User: The target is a PIN domain-containing protein from Bacillota.

Target sequence: MNKKMIVDTNILIRLFTKDDDTQIEQLVQLIEQGDIAFHVQSIVLLEAYWVLRKVYNFDKETILRVFEDFIEADEVELDEDGLVQRVLAHFRGVNVDLVNVYLAEKSKSLELSVLTWNAKDFRKLECEFYRPQDLI

Starting nanobody, numbered sequentially: EVQLVESGGGLVQPGGSLRLSCAASGFTFSSLLGIGWVRRAPGKGEELVAYIRARRQKTWYADSVKGRFTISADISKNTAYLQMNSLRVEDTAVYYCARLFVSNLGGPSVLYWGQGTLVTVSS

Folding the sequences together gives this model.
Amino acid sequence: MNKKMIVDTNILIRLFTKDDDTQIEQLVQLIEQGDIAFHVQSIVLLEAYWVLRKVYNFDKETILRVFEDFIEADEVELDEDGLVQRVLAHFRGVNVDLVNVYLAEKSKSLELSVLTWNAKDFRKLECEFYRPQDLI
Amino acid sequence: EVQLVESGGGLVQPGGSLRLSCAASGFTFSSLLGIGWVRRAPGKGEELVAYIRARRQKTWYADSVKGRFTISADISKNTAYLQMNSLRVEDTAVYYCARLFVSNLGGPSVLYWGQGTLVTVSS
Repeated sequence: MNKKMIVDTNILIRLFTKDDDTQIEQLVQLIEQGDIAFHVQSIVLLEAYWVLRKVYNFDKETILRVFEDFIEADEVELDEDGLVQRVLAHFRGVNVDLVNVYLAEKSKSLELSVLTWNAKDFRKLECEFYRPQDLI
Repeated sequence: EVQLVESGGGLVQPGGSLRLSCAASGFTFSSLLGIGWVRRAPGKGEELVAYIRARRQKTWYADSVKGRFTISADISKNTAYLQMNSLRVEDTAVYYCARLFVSNLGGPSVLYWGQGTLVTVSS
């Protein structure tokens, strides 16, 4: 019944900031029609986090609360079951870039080690990692 | 075509009860938007009183009404209800059913509202 559509980052920014009245009115009408489900790729959430943090200056806790509420909605489909939920929960407890937390969670789900120069960050993330010099 | 129609207002004595209804048409309840009540007392601004996200079974109440008011929804009837108990004179206001966006960074915001129903609490 519902048509699934991939949302880009700007769709999410409009929903969360409501900084354009015309665009938010259009999104509300789509939500109320009930004909569209939002397919959200993890990369789009990562980009949205960065934009809200760095461009809009919202704090980490506020962004995470909004993201966690949003991804629970029936109208929202995620690209990988459970992944974003684990990434956000892990991210709350560390001071490491969100992308690296994502890689650590993907490392666990794919059962692959991470190759990185950034041992300082990955040591905090409880995943298997190696620097290139560790493997030569 | 989107409508919110309030009913159930009236005159009641302090300590009494009223039940407000909000019949929604032109849309179905979603899990991204909420429905609730905003009130405007004479000479005062707007106060968000309560809202519900019926498909998530999540409710919120202003501190001024916690323990006295209960919000609920019947999804099959596309209707929200506000049970108001232990009414006080300061609850006197026009009560508007409101459509809300609650997952935004500025906190809950009213998208649109109905025409209102008057609640008067007086001896």

Expert: All structures and binding changes here come from computed predictions of each variant's interface, not from measurements.

User: Round 1 mutates the binder with S31F/R99T/L111G. S31 hydrogen-bonds to target D74 and E75, R99 salt-bridges to target E32, and L111 rests on target V28. What happens?

Expert: Predicted binding is greatly reduced, and the binder cannot be placed reliably. Losing polar bonds and nonpolar packing together may be responsible, but the three effects cannot be separated.

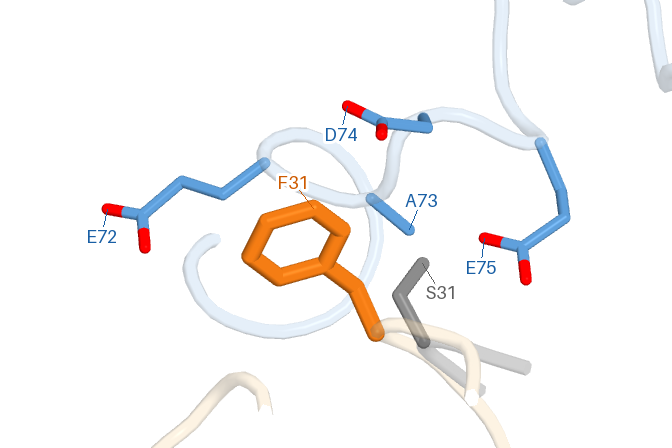
S31F beside target E72 to E75, with the old side chain gray, the new one orange and target residues blue. These views use one predicted model apiece and draw its polar contacts as dashes; a bond that most other predictions lack is treated as absent in the text.

User: Round 2 applies S30N to the starting design. S30 only grazes target I31 and E75.

Expert: Predicted binding is improved, making this the running best. N30 hydrogen-bonds to target E32, so a slightly longer polar side chain may reach this helix more easily.

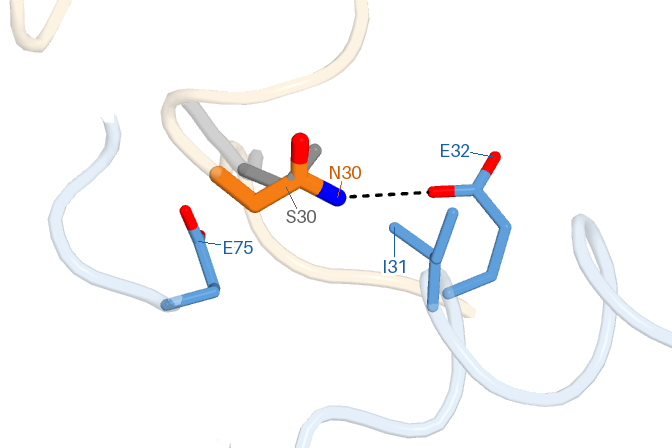
S30N near target I31, E32 and E75.

User: What about L32R/N104L in round 3? L32 sits among target I31, F38, F70, A73 and E75, while N104 skims target R65 and V66.

Expert: This variant is predicted to bind far more weakly, and no dependable complex emerges. Arginine's charge probably suits that largely hydrophobic pocket poorly, though N104L may contribute.

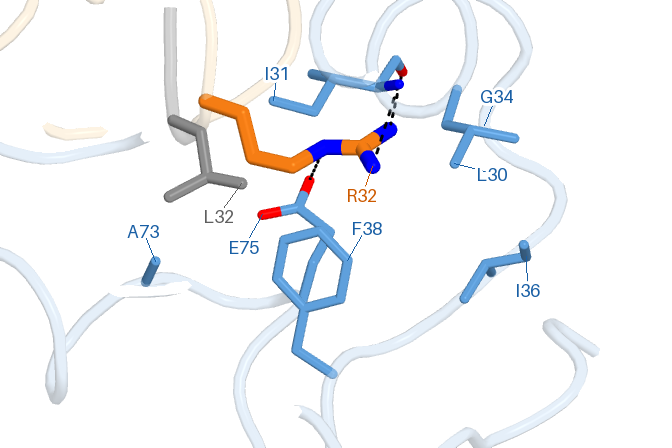
L32R among target I31, F38, A73 and E75.

User: Round 4 is R56K/F101N. R56 salt-bridges to target D69 and E72 and touches A73; F101 leans on target L15.

Expert: The pair is predicted to bind more tightly and joins the running best. K56 bonds to target E72's backbone and salt-bridges to D74, while N101 bonds to target L15's backbone. Binder R53 and K58 gain contacts with target D69. Better-distributed positive charges, the new backbone bond at L15, or both could explain it.

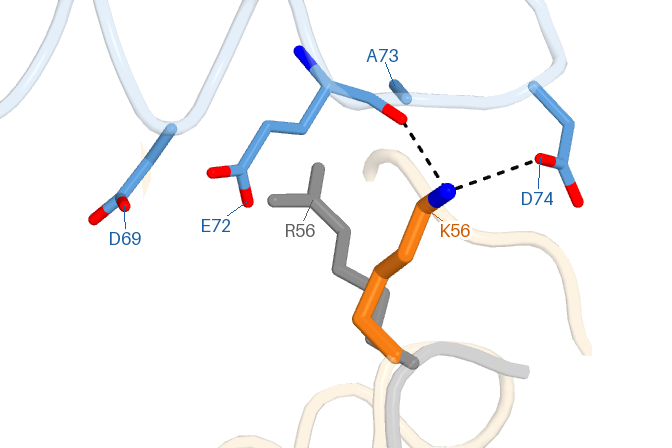
R56K beside target D69, E72, A73 and D74.

User: Round 5 tries L32F/R53Q/R99E. L32 occupies the hydrophobic pocket, R53 bonds to target D69's backbone, and R99 pairs with target E32.

Expert: Predicted binding is sharply reduced, with no trustworthy placement to inspect. Phenylalanine may crowd the pocket, and the other mutations make the binder more negative against an acidic surface.

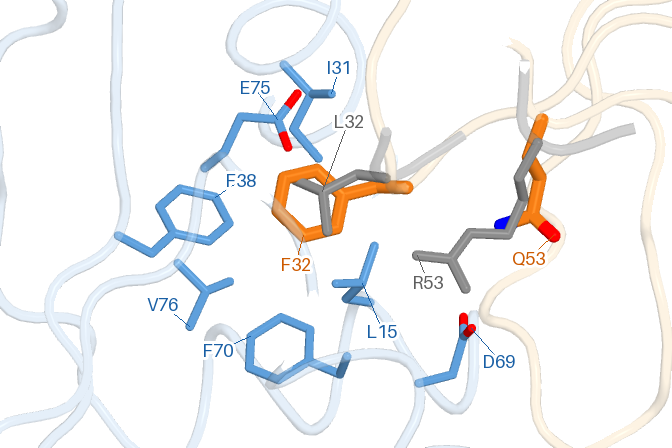
L32F and R53Q near target I31, F38, D69 and F70.

User: And F27P/L32Q in round 6? F27 lies against target E32, and L32's pocket partners include target F38 and F70.

Expert: Much weaker binding is predicted. P27 touches target E32 and Q33. Q32 stays in the pocket but loses target F70, and binder N30 loses its hydrogen bond. Burying a polar amide may be costly, and proline may distort the loop.

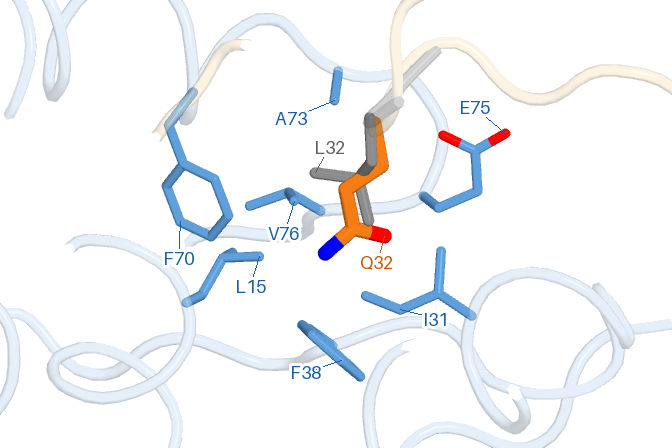
L32Q among target I31, F38, F70 and A73.

User: Round 7 changes only that pocket leucine, with L32K.

Expert: Predicted binding is greatly reduced, and the binder's position becomes uncertain. This isolates binder position 32, suggesting that the pocket resists a charged side chain even with target E75 nearby.

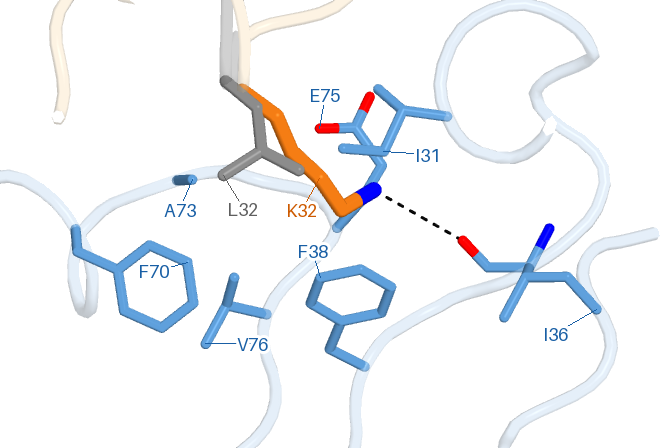
L32K among target I31, F38, F70 and E75.

User: Round 8 is F27N alone, replacing the ring that lies against target E32.

Expert: The variant is predicted to bind more weakly. N27 merely brushes target E32, Q33 and G34, and binder N30 loses its bond to target E32. The ring plausibly supplies packing and steadies the neighboring loop.

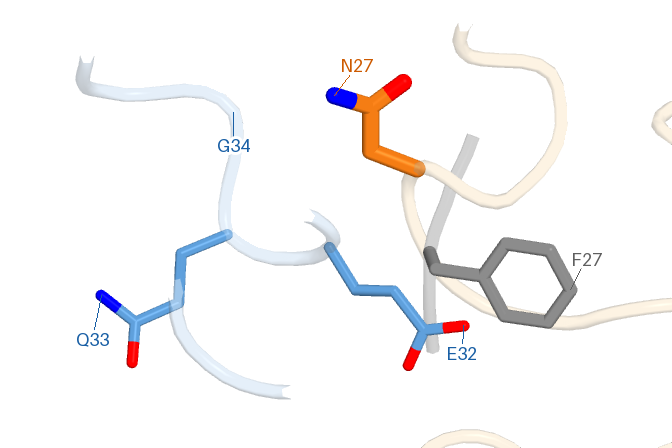
F27N beside target E32, Q33 and G34.

User: How does R53N/K56Y fare in round 9? R53 contacts target D69, and K56 engages target E72, A73 and D74.

Expert: Predicted binding is reduced. N53 makes no lasting contact. Y56 bonds to the target backbone from E72 to D74, but the D74 salt bridge disappears, as does binder K58's with target E72. Neutral hydrogen bonds apparently do not replace positive charge here.

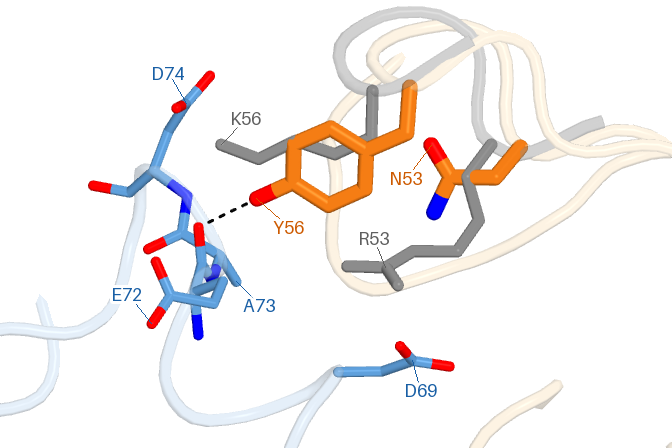
K56Y and R53N near target D69, E72, A73 and D74.

User: Round 10 brings N30S/K58R/L105P. N30 bonds to target E32, and K58 pairs with target D69 and E72. L105 shares a backbone hydrogen bond with target F16 and nestles among F16, L52, F58, T62, I63 and V66.

Expert: Binding is predicted to be far weaker. R58 keeps both salt bridges, while S30 loses its bond. P105 retains only target F16, F58 and V66, and lacks the amide hydrogen for a backbone bond. Proline is the likeliest cause, though it is not tested alone.

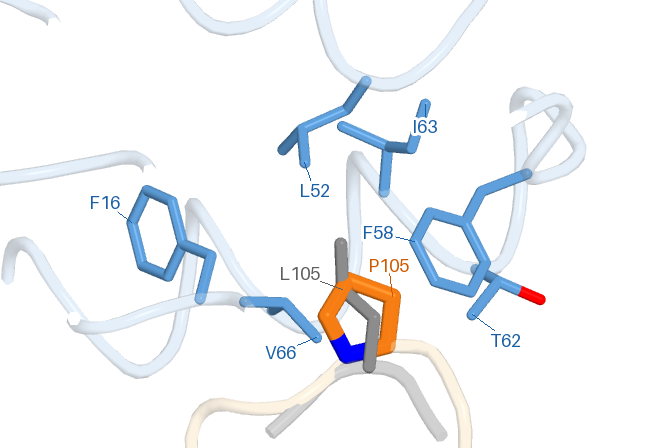
L105P among target F16, L52, F58, T62, I63 and V66.

User: Round 11 is N30S/L33F/S103L. N30 bonds to target E32, L33 touches target I31 and E32, and S103 meets target L15 and F16.

Expert: Predicted binding is essentially unchanged, so the running best stays. S30 bonds to target E32 this time, F33 adds target L15 and V28, and L103 adds target V66, D69 and F70. However, binder L32 loses target F38, and binder Y112 loses its bond to target E32. Gains and losses may cancel.

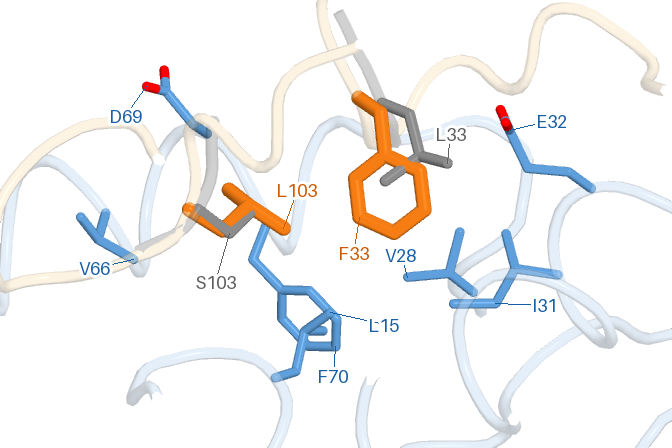
S103L and L33F near target L15, V28, I31, V66 and F70.

User: What of K56F/N104M in round 12? K56 bonds to target E72's backbone and pairs with D74; in the running best, N104 hydrogen-bonds to target D19.

Expert: These mutations reduce predicted binding. F56 rests on target E72 and A73, and M104 on target K18. Both trade polar bonds for simple packing, probably a poor exchange on such charged surfaces.

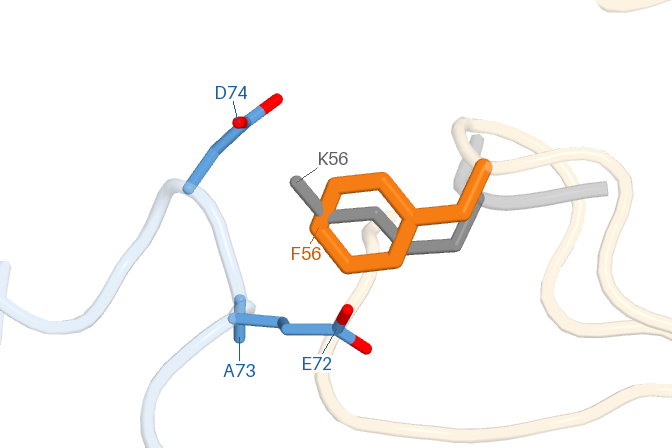
K56F beside target E72, A73 and D74.

User: Round 13 tries S31R/R55L/S109I. S31 bonds to target D74 and E75, R55 hardly reaches target D74, and S109 bonds to target D19.

Expert: Predicted binding is strongly reduced. R31 gains a salt bridge to target D74 but loses a bond to E75, L55 has no stable partner, and I109 shifts to target K18. Binder R53 and K56 also lose their bonds to the target backbone, so the added bulk may disturb the wider polar network.

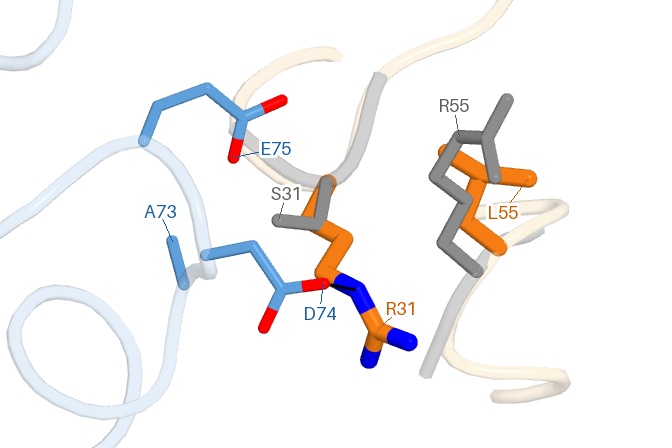
S31R and R55L beside target A73, D74 and E75.

User: Round 14 is N101I/N104T. These asparagines hydrogen-bond to target L15's backbone and target D19, respectively.

Expert: The pair is predicted to bind more weakly. I101 touches target L15 and K18, T104 also meets K18, and binder S103 loses its packing. Both hydrogen bonds are gone, and they may have helped position this loop.

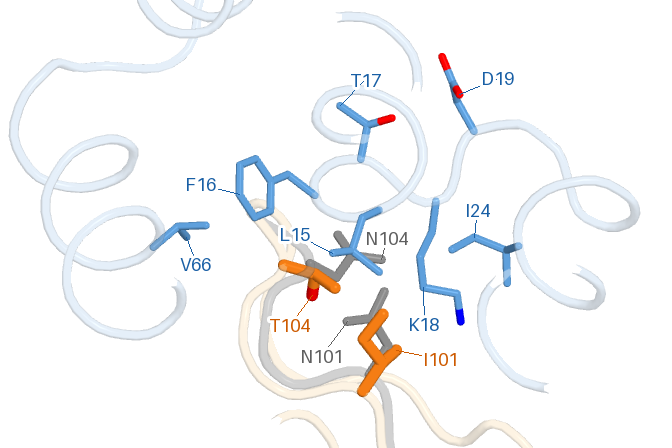
N104T and N101I near target L15, F16, K18 and D19.

User: And L33E/K56N/R99D in round 15? L33 touches target I31 and E32, while K56 and R99 salt-bridge to target D74 and E32, respectively.

Expert: Predicted binding is greatly reduced, leaving no credible arrangement of the complex. Removing two positive charges and adding two negative ones probably causes repulsion from the acidic target surface.

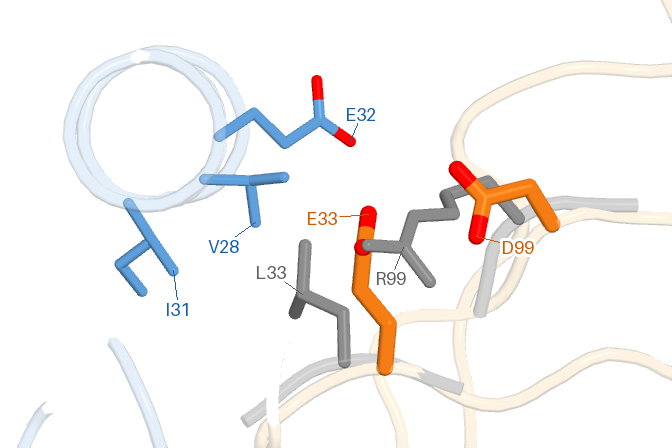
L33E and R99D near target V28, I31 and E32.

User: Round 16 is N30D/S103M/L111V. N30 bonds to target E32, S103 touches target L15 and F16, and L111 rests on target V28.

Expert: Predicted binding is improved, and all three mutations are kept. M103 extends to target V66, D69 and F70, and V111 adds target E25. D30 trades its hydrogen bond for contact with target I31, despite the like charge of E75 nearby. Extra packing may outweigh that cost, but L103 reaches the same residues in round 11 without a net gain, so contacts do not fully explain the result.

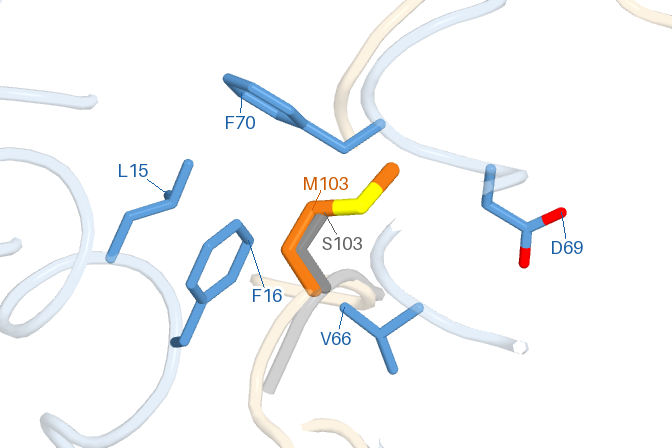
S103M among target L15, F16, V66, D69 and F70.

User: Which design ranks highest overall?

Expert: The round 16 variant, which is predicted to bind far more tightly than the start and differs from it by S30D/R56K/F101N/S103M/L111V.

Its sequence: EVQLVESGGGLVQPGGSLRLSCAASGFTFDSLLGIGWVRRAPGKGEELVAYIRARKQKTWYADSVKGRFTISADISKNTAYLQMNSLRVEDTAVYYCARLNVMNLGGPSVVYWGQGTLVTVSS

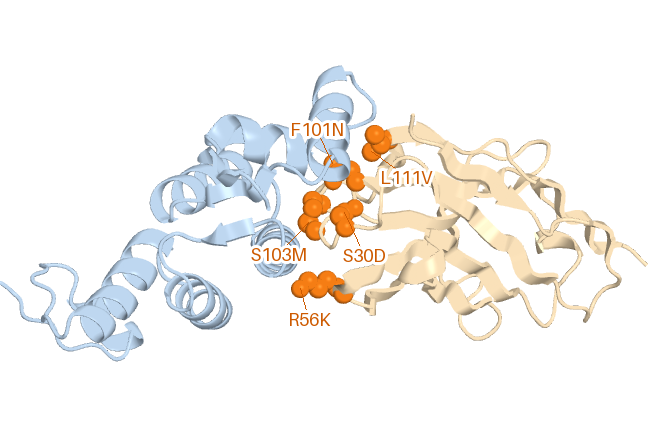
The whole final complex, with the target pale blue, the binder pale orange and side chains that differ from the start as orange spheres.

User: What does this target want from a binder?

Expert: The predictions favor two leucine anchors: binder L32 in the pocket of target I31, F38 and F70, and binder L105 beside target F16, with its backbone bond intact. Binder F27, L33, M103 and V111 add packing around them.

They also favor positive side chains at binder 53, 56 and 58 facing target D69, E72 and D74, and at binder 99 facing target E32. Small polar side chains appear to suit binder 30, 31, 101 and 104, although most of these preferences rest on combined mutations.

The predictions argue against charged or polar residues at binder 32, proline at 105, losing the ring at 27, acids at 33 and 99, and exchanging the surrounding hydrogen bonds and salt bridges for hydrophobic bulk.